Antibody Fv variants against an Aeromonas DUF3630 family protein

Target, a DUF3630 family protein from Aeromonas (possibly one domain of it): MDEASGTLLLAHHNLDWDNFPALAAGLLDEWELELLLQDSGADRHSWQLGFEGTRIWLHFEHYSGCWLSADDEEGRATLRWLSQRYKD

Starting Fv, with heavy (HC) and light (LC) chains each numbered sequentially: VH: EVQLVESGGGLVQPGGSLRLSCAASGFTISDRSIHWVRQAPGKGLEWVGWIFLIVGGTDYADSVKGRFTISADTSKNTAYLQMNSLRAEDTAVYYCARVARNAAYWGQGTLVTVSS VL: DIQMTQSPSSLSASVGDRVTITCRASQDIDVMLAWYQQKPGKAPKLLIYSASNLGSGVPSRFSGSGSGTDFTLTISSLQPEDFATYYCQQRESTPWTFGQGTKVEIK

Predicted starting complex, target first:
């Protein structure tokens, strides 16, 4: 996890706009995350996820790839914990 | 298997104190939120408070703020509800619960009766 | 605090009926709403999370809908085992307040 930006990069082979929902669904199941919001554009997905009442974001952009982020301290604490628990 | 077992309920006089325990198994309380919910006889559910160690926080319903404290002992995998300055309206069955994504796990409840 | 108001407070229905219970939040809670079933002498059981998703092991006759402030629990064909009290709970912010409950009685 990049602590300066509060982001967690996700690596996935052959990820694209069309297959992102399947990857995201798998992540939600494995990490016990709730889907709260889905927003998609031509080259991007932005999903708001819940964990035990805290909120984080799952993003996809064609050139940037796939990552998680958080807007508040509770979300950042959640991401830090998730990154430690699910270290590849 | 996820299980929660409450204990420590009983009869107490107004103004008294009581500590409830919530022993957890099948998960680690340092990794999950624990909620306390109560139900007065013949009444609805009332959220009492929670502890979520990952974010370092507790919060309480206004009806119990300043009188109740939630804590945890991670070495015993047990959460506690310390109830002080008890009132007749605190009479209820007290449940602890773990609220997961697609499931909620509740204990059996423990009765607290506040009566002179 | 976010207040949750359920309607109706009680209802009677026959086996096979479609039953609808509503819940209104005092402010926008997005989809952060759960529905619970409670039978006498038992702890509550989760039916619906995030407004519309079935809880683990919940029969498909239960469904939830809504977002923002207005939410609905529907039982498509009432069964004898559905005699219970139903509660909504908001999970947007603490305190995670419950509605006052709806008692469903089978005629």
């Amino acid at each position: 996890m990049d602590e300066a930006s509060g982001t967690l990069l996700l690596a996935h082979h052959n990820l694209d706009w069309d297959n992102f929902p399947a990857l995201a669904a798998g992540l939600l199941d494995e990490w016990e995350l709730e889907l709260l919001l889905q927003d998609s554009g031509a080259d991007r997905h932005s999903w708001q996820l819940g964990f035990e009442g805290t909120r984080i974001w799952l993003h996809f952009e064609h050139y940037s790839g796939c990552w998680l982020s958080a807007d508040d301290e509770e979300g950042r604490a959640t991401l830090r914990w998730l990154s430690q628990r699910y270290k590849d | 298997e996820v299980q929660l077992v409450e204990s420590g309920g009983g009869l107490v006089q107004p103004g008294g104190s009581l500590r409830l325990s919530c022993a957890a198994s099948g998960f680690t309380i340092s990794d999950r939120s624990i909620h306390w919910v109560r139900q007065a006889p013949g009444k609805g559910l009332e959220w009492v408070g929670w502890i979520f160690l990952i974010v370092g926080g507790t919060d309480y319903a206004d009806s119990v703020k300043g009188r109740f404290t939630i804590s945890a002992d991670t070495s015993k995998n047990t959460a506690y509800l310390q109830m002080n300055s008890l009132r007749a309206e605190d009479t209820a069955v007290y449940y602890c619960a773990r609220v997961a994504r697609n499931a909620a796990y509740w204990g059996q409840g423990t009765l607290v009766t506040v009566s002179s | 605090d976010i207040q949750m108001t359920q309607s109706p407070s009680s209802l009677s229905a026959s086996v096979g009926d479609r039953v609808t219970i509503t819940c209104r939040a005092s402010q926008d809670i997005d989809v952060m709403l759960a529905w619970y079933q409670q039978k006498p002498g038992k702890a509550p059981k989760l039916l619906i999370y995030s407004a519309s998703n079935l809880g683990s092991g919940v029969p498909s006759r239960f469904s939830g809908s809504g977002s923002g402030t207005d939410f609905t629990l529907t039982i498509s064909s009432l069964q004898p085992e559905d005699f219970a009290t139903y509660y909504c709970q908001q999970r947007e912010s603490t305190p995670w307040t419950f509605g006052q409950g709806t008692k469903v009685e089978i005629k």

All structures and binding effects described here were predicted computationally, not measured.

Against the target, the variant with HC aspartate 31 to arginine, HC valine 99 to serine and LC aspartate 30 to threonine was predicted to perform worse than the baseline, the starting design. HC Asp31 had rested against target Trp81, and LC Asp30 had formed a salt bridge with target Arg55. Threonine cannot make that bridge, but without a reliable model of the complex the cause stayed open.

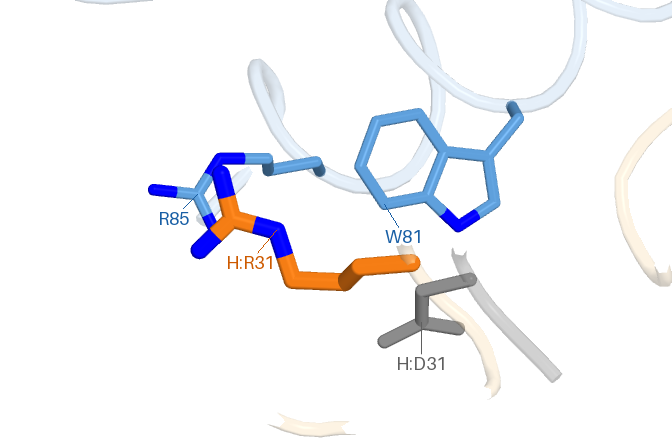
HC aspartate 31 to arginine near target Trp81 and Arg85, with the old side chain gray, the new one orange and target residues blue. Only one of the repeated predictions is pictured each time, with dashes for its possible hydrogen bonds; the discussion ignores those that don't recur across predictions.

Carrying HC arginine 32 to tryptophan, HC valine 55 to glutamine and LC serine 50 to asparagine, the binder formed a far weaker predicted interaction. No dependable binding mode emerged. HC Arg32 in CDR-H1 had paired with target Glu32 and Glu52, whose charges tryptophan cannot balance. HC Val55 had touched target Glu74, and LC Ser50 had hydrogen-bonded to target Glu34.

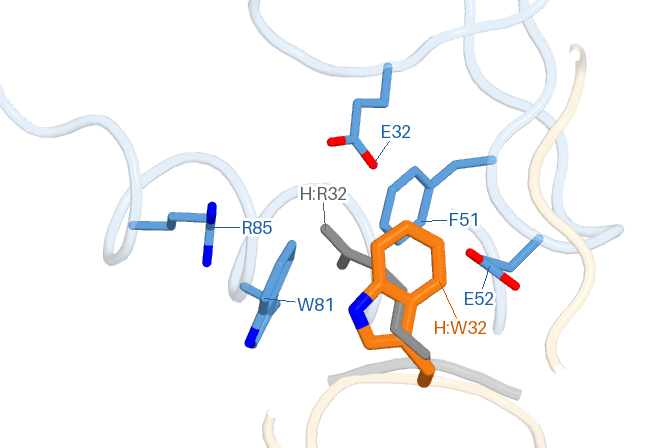
HC arginine 32 to tryptophan, overlaid on the baseline pose near target Glu32 and Glu52.

Following HC arginine 32 to methionine and HC arginine 101 to histidine, the binder was expected to bind much less tightly, and its placement was uncertain. HC Arg101 in CDR-H3 had formed a salt bridge with target Asp29 and hydrogen bonds to the backbone of target Leu28 and Leu33. Losing two positive charges probably suited this acidic surface poorly.

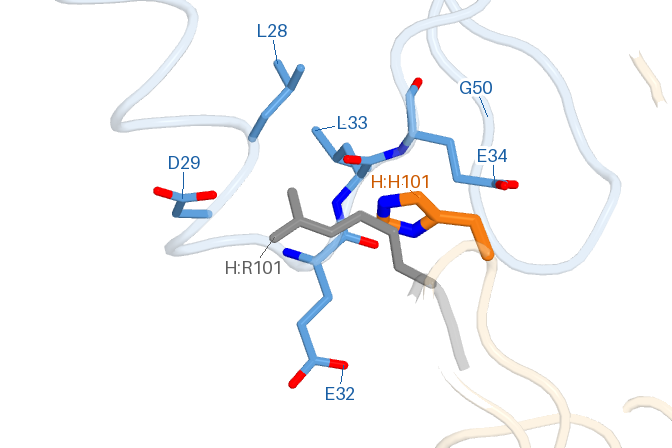
HC arginine 101 to histidine, overlaid on the baseline pose near target Leu28, Asp29 and Leu33.

With HC arginine 32 to asparagine and LC tyrosine 49 to histidine, the target found a far looser partner in the prediction. Framework residue LC Tyr49 had only grazed target Glu34. The complex could not be modelled reliably, but short, neutral asparagine in place of the salt-bridging arginine seemed the likelier cause.

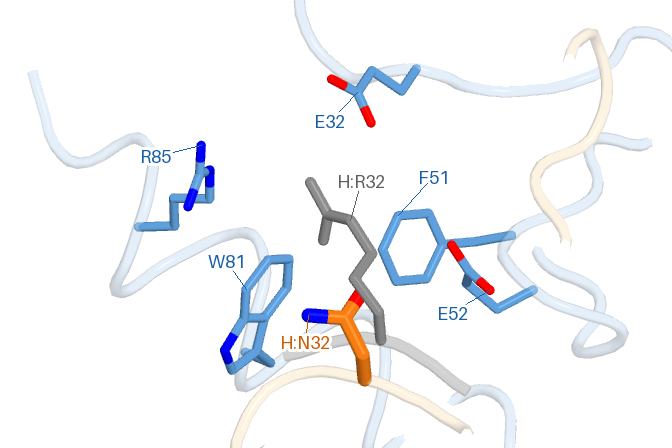
HC arginine 32 to asparagine, overlaid on the baseline pose near target Glu32 and Glu52.

In predicted binding, HC alanine 100 to histidine, LC aspartate 30 to threonine and LC methionine 32 to glutamate made the binder superior to the baseline. HC His100 hydrogen-bonded to target Glu32 and Glu52, where alanine had made no lasting contact. In CDR-L1, Glu32 kept methionine's contact with target Leu36 and took over the bridge to target Arg55 that LC position 30 gave up. These gains apparently outweighed the loss of HC Arg98's salt bridge and LC Ser50's hydrogen bond. This variant became the baseline.

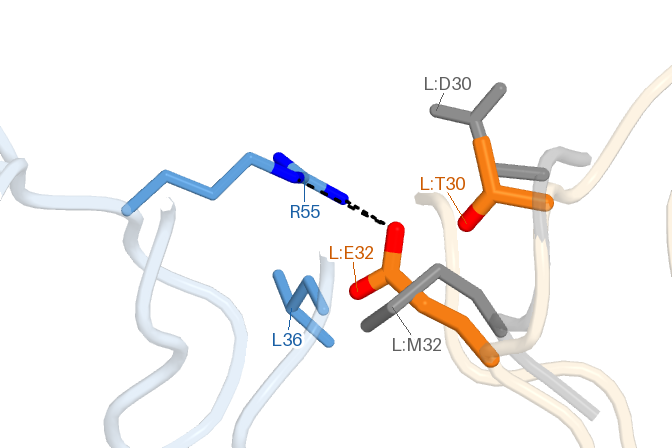
LC methionine 32 to glutamate and aspartate 30 to threonine, with target Leu36 and Arg55.

The variant with HC phenylalanine 52 to leucine, HC valine 99 to serine and LC glutamate 32 to methionine was predicted to perform on par with the baseline, which was kept. HC Leu52 touched target Glu52 but lost the ring's contacts with target Phe51 and Thr54, while LC Met32 gave up the bridge to target Arg55. New packing by neighbors, including HC Ile54 against target Phe51, may have compensated.

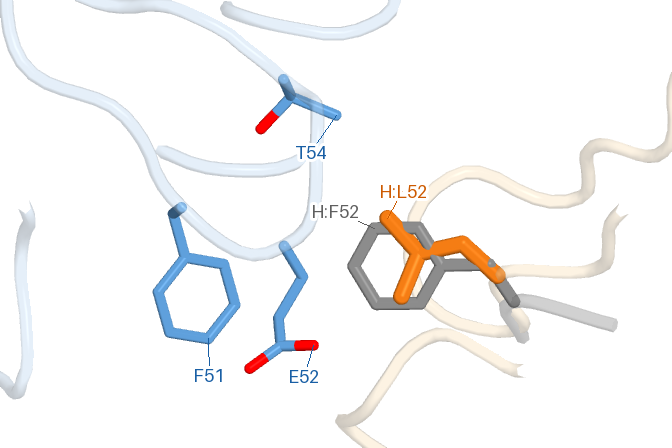
HC phenylalanine 52 to leucine, with target Phe51, Glu52 and Thr54.

Carrying HC serine 33 to glycine and LC glutamate 92 to glutamine, the binder formed a stronger predicted interaction, and this variant became the baseline. HC Gly33 lost serine's hydrogen bond to target Glu52. LC Gln92 kept a backbone hydrogen bond to target Arg55 but lost the salt bridge. The contacts did not readily explain the gain, although HC Ile54 picked up target Phe51 and shedding a negative charge may have helped.

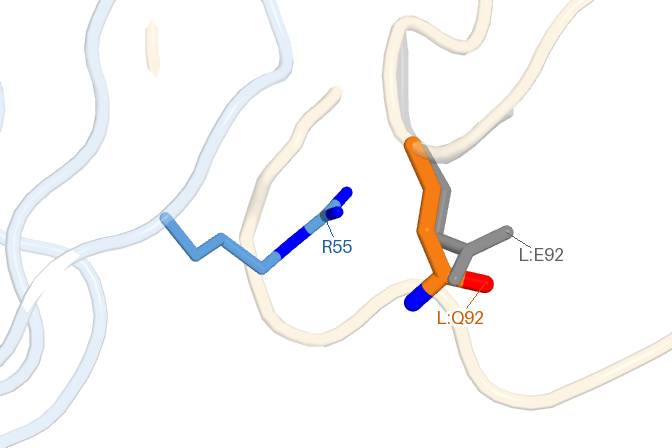
LC glutamate 92 to glutamine, with target Arg55.

Following HC isoleucine 54 to asparagine and LC serine 50 to phenylalanine, the binder was expected to bind far less tightly and had no convincing placement. HC Ile54 in CDR-H2 had nestled against target Phe51 and Trp81, a hydrophobic patch ill suited to an amide. A ring at LC position 50, previously just brushing target Glu34, might also have crowded the interface.

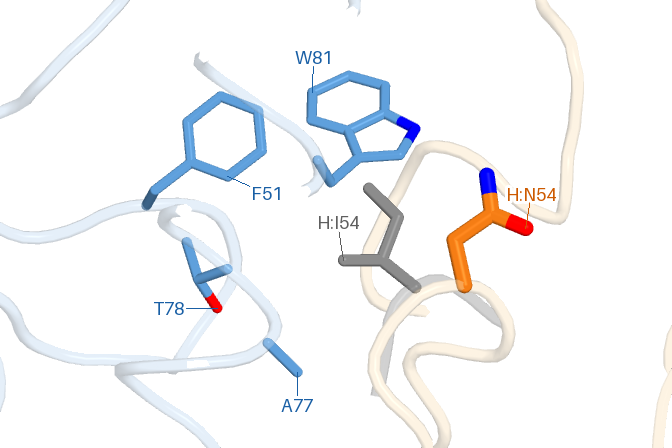
HC isoleucine 54 to asparagine, near target Phe51 and Trp81.

With HC phenylalanine 52 to tryptophan and LC tyrosine 49 to histidine, the target found a much looser partner in the model. HC Trp52 kept target Phe51 and Glu52 and reached target Thr78, but HC Ile54 lost target Phe51, perhaps displaced by the larger ring. LC His49 also retained little of tyrosine's packing against target Glu34.

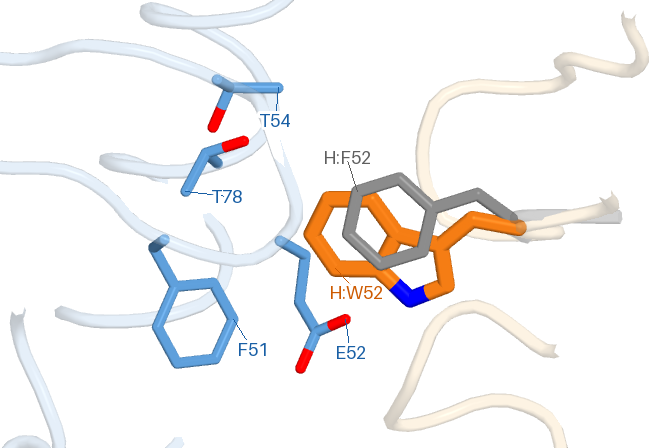
HC phenylalanine 52 to tryptophan, with target Phe51, Glu52 and Thr78.

In predicted binding, HC isoleucine 54 to phenylalanine, LC valine 31 to threonine and LC serine 50 to arginine made the binder far inferior. No trustworthy structure resulted. Phenylalanine may have fitted poorly against target Phe51 and Trp81 despite being hydrophobic, and threonine added polarity where LC Val31 had touched target Leu36.

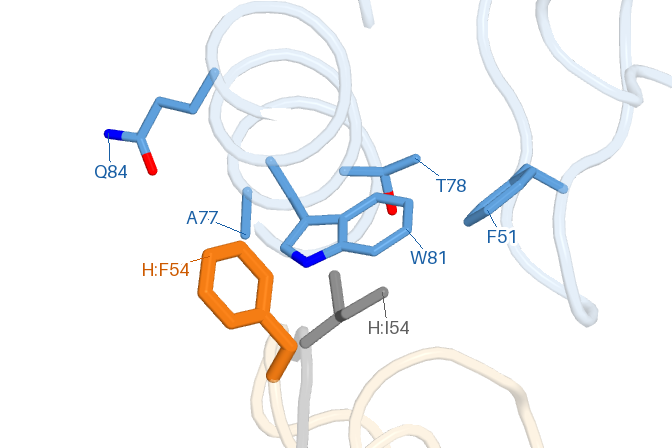
HC isoleucine 54 to phenylalanine, near target Phe51 and Trp81.

The variant with HC arginine 32 to glutamine, LC glutamate 32 to asparagine and LC arginine 91 to serine was predicted to perform far worse. Its binding mode was unresolved. LC Arg91 had made only glancing contacts, but the other two mutations removed the charges paired with target Glu32, Glu52 and Arg55.

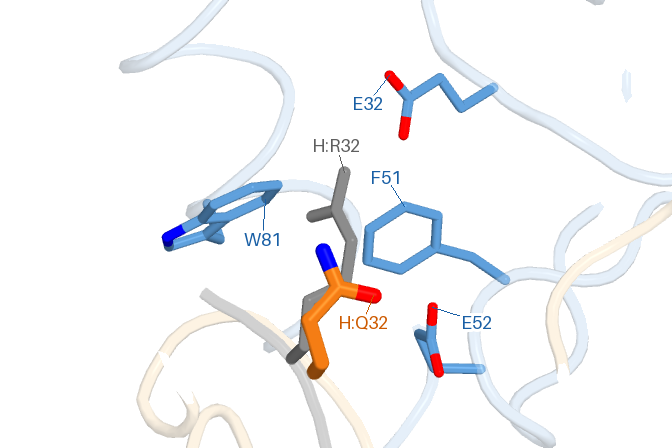
HC arginine 32 to glutamine, near target Glu32 and Glu52.

Carrying HC arginine 101 to glutamate, LC valine 31 to glycine and LC tyrosine 49 to glutamate, the binder formed a much weaker predicted interaction, with no settled orientation. The new carboxylates replaced residues that had met target Asp29 and Glu34, so repulsion was plausible. Glycine also removed a side chain that had covered target Leu36.

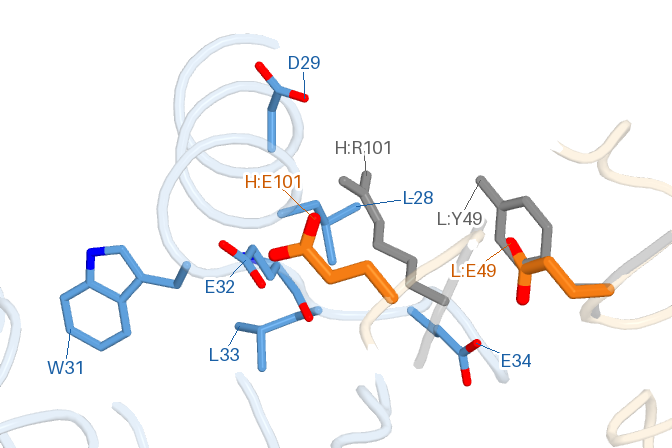
HC arginine 101 and LC tyrosine 49, each to glutamate, overlaid on the baseline pose near target Asp29 and Glu34.

Following LC glutamate 32 to lysine and LC tyrosine 49 to tryptophan, the binder was expected to bind far less tightly. The modelled complex was unreliable, but lysine presumably faced repulsion from target Arg55, glutamate's former partner. Tryptophan may also have been too bulky beside target Glu34.

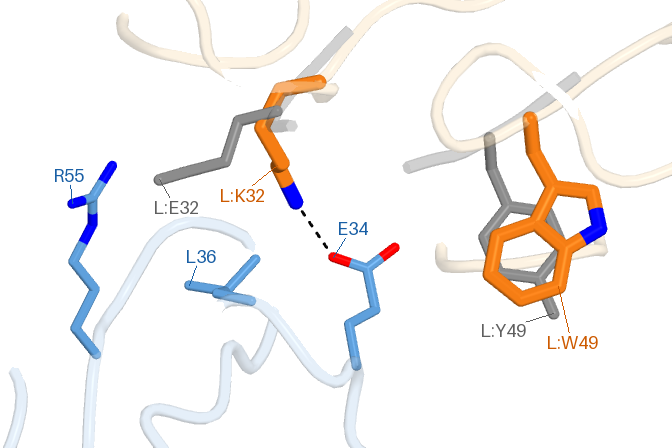
LC glutamate 32 to lysine and tyrosine 49 to tryptophan, with target Glu34, Leu36 and Arg55.

With HC valine 99 to serine and LC glutamate 32 to tryptophan, the target found an essentially unchanged partner in the prediction, and the baseline stayed. HC position 99 still only skimmed target Glu52. LC Trp32 hydrogen-bonded to target Glu34 and spread across target Leu36, Gly50 and Gly53 through Arg55, apparently offsetting the lost salt bridge.

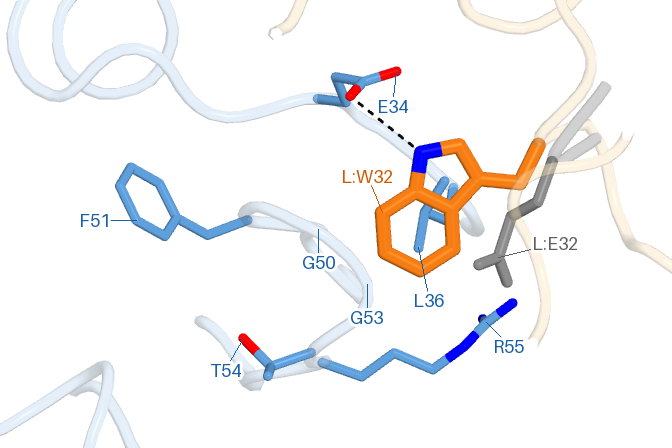
LC glutamate 32 to tryptophan, with target Glu34, Leu36, Gly53 and Arg55.

In predicted binding, HC aspartate 31 to serine, HC isoleucine 54 to valine and LC glutamate 32 to arginine made the binder far inferior, without a credible placement. HC Asp31 had touched target Trp81 and bridged to target Arg85, and valine offered the aromatic patch less surface. Arginine, like lysine, probably set a positive charge against target Arg55.

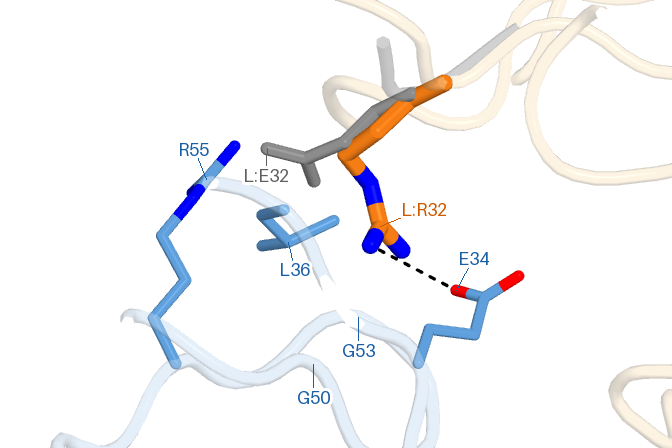
LC glutamate 32 to arginine, near target Leu36 and Arg55.

The variant with HC histidine 100 to alanine, LC glutamate 32 to methionine and LC glutamine 92 to glutamate was predicted to perform much worse. LC Glu92 replaced the bridge to target Arg55 that LC Met32 lacked, but nothing replaced histidine's contacts with target Glu32, Phe51 and Glu52. Both LC residues had been tolerated in earlier variants, making the histidine the main suspect.

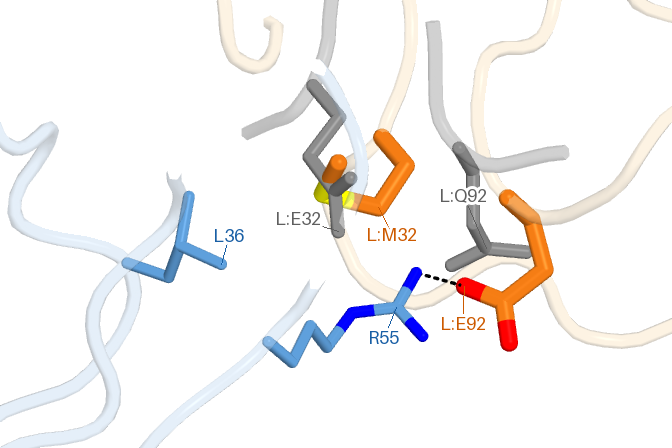
LC glutamate 32 to methionine and glutamine 92 to glutamate, with target Leu36 and Arg55.

Carrying HC asparagine 102 to serine and LC tryptophan 96 to lysine, the binder formed a stronger predicted interaction, and this variant became the baseline. Neither residue at HC position 102 made lasting target contact. In CDR-L3, Lys96 traded tryptophan's packing on target Glu52 for a hydrogen bond to its backbone. LC Arg91 gained a salt bridge to that glutamate, while HC His100 lost its hydrogen bond to it. Added positive charge plausibly suited this acidic loop.

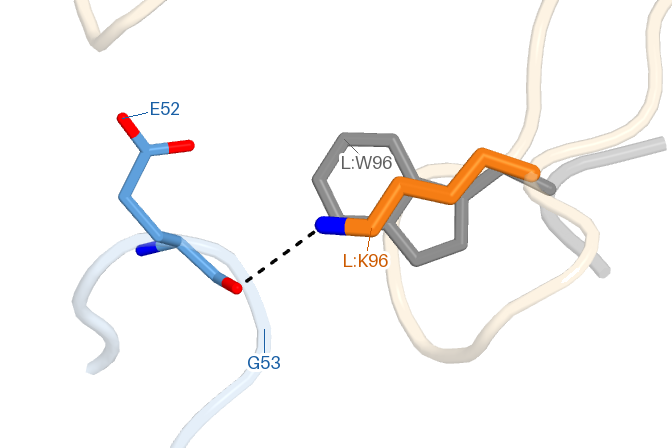
LC tryptophan 96 to lysine, with target Glu52 and Gly53.

Following HC aspartate 31 to arginine and HC histidine 100 to valine, the binder was expected to bind far less tightly, and its position was uncertain. Valine's side chain could not reproduce histidine's hydrogen bond to the backbone of target Glu32. Arginine replaced a contact with target Trp81 and may have been repelled by target Arg85.

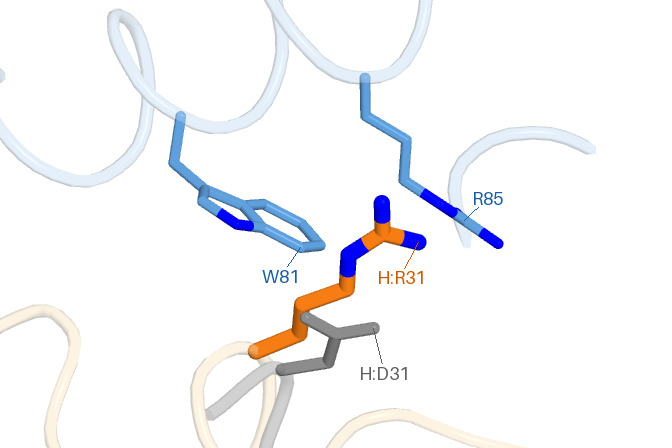
HC aspartate 31 to arginine, with target Trp81 and Arg85.

The best design overall carried HC Gly33, His100 and Ser102 with LC Thr30, Glu32, Gln92 and Lys96. It was predicted to bind far better than the starting design, with moderate confidence in the modelled interface.

Its sequence: VH: EVQLVESGGGLVQPGGSLRLSCAASGFTISDRGIHWVRQAPGKGLEWVGWIFLIVGGTDYADSVKGRFTISADTSKNTAYLQMNSLRAEDTAVYYCARVHRSAAYWGQGTLVTVSS VL: DIQMTQSPSSLSASVGDRVTITCRASQDITVELAWYQQKPGKAPKLLIYSASNLGSGVPSRFSGSGSGTDFTLTISSLQPEDFATYYCQQRQSTPKTFGQGTKVEIK

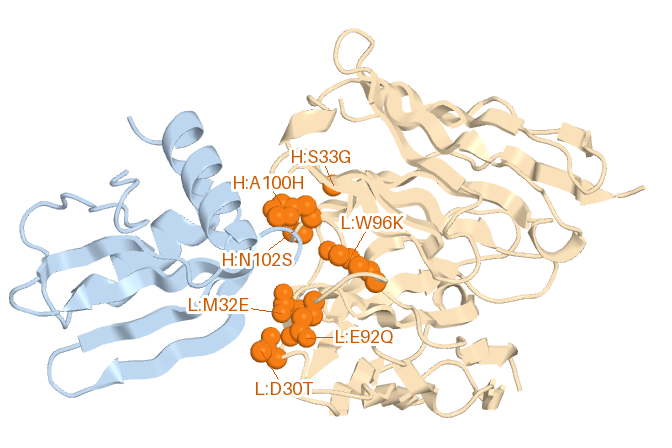
The final complex, with the target pale blue, the binder pale orange and side chains that differ from the start as orange spheres.

Although mutations were only tested in combination, the predictions favored positive and hydrogen-bonding side chains against the target's acidic residues: HC Arg32 and His100 at Glu32, HC Arg101 at Asp29, and LC Arg91 and Lys96 at Glu52. The target's Phe51 and Trp81 patch was best served by HC Ile54, supported by HC Phe52. LC position 32, facing target Leu36 and Arg55, suited glutamate and tolerated methionine or tryptophan. The predictions argued against positive charge there or at HC position 31, against replacing HC Arg32, Ile54, His100 or Arg101, and against acidic or bulkier residues at LC positions 49 and 50.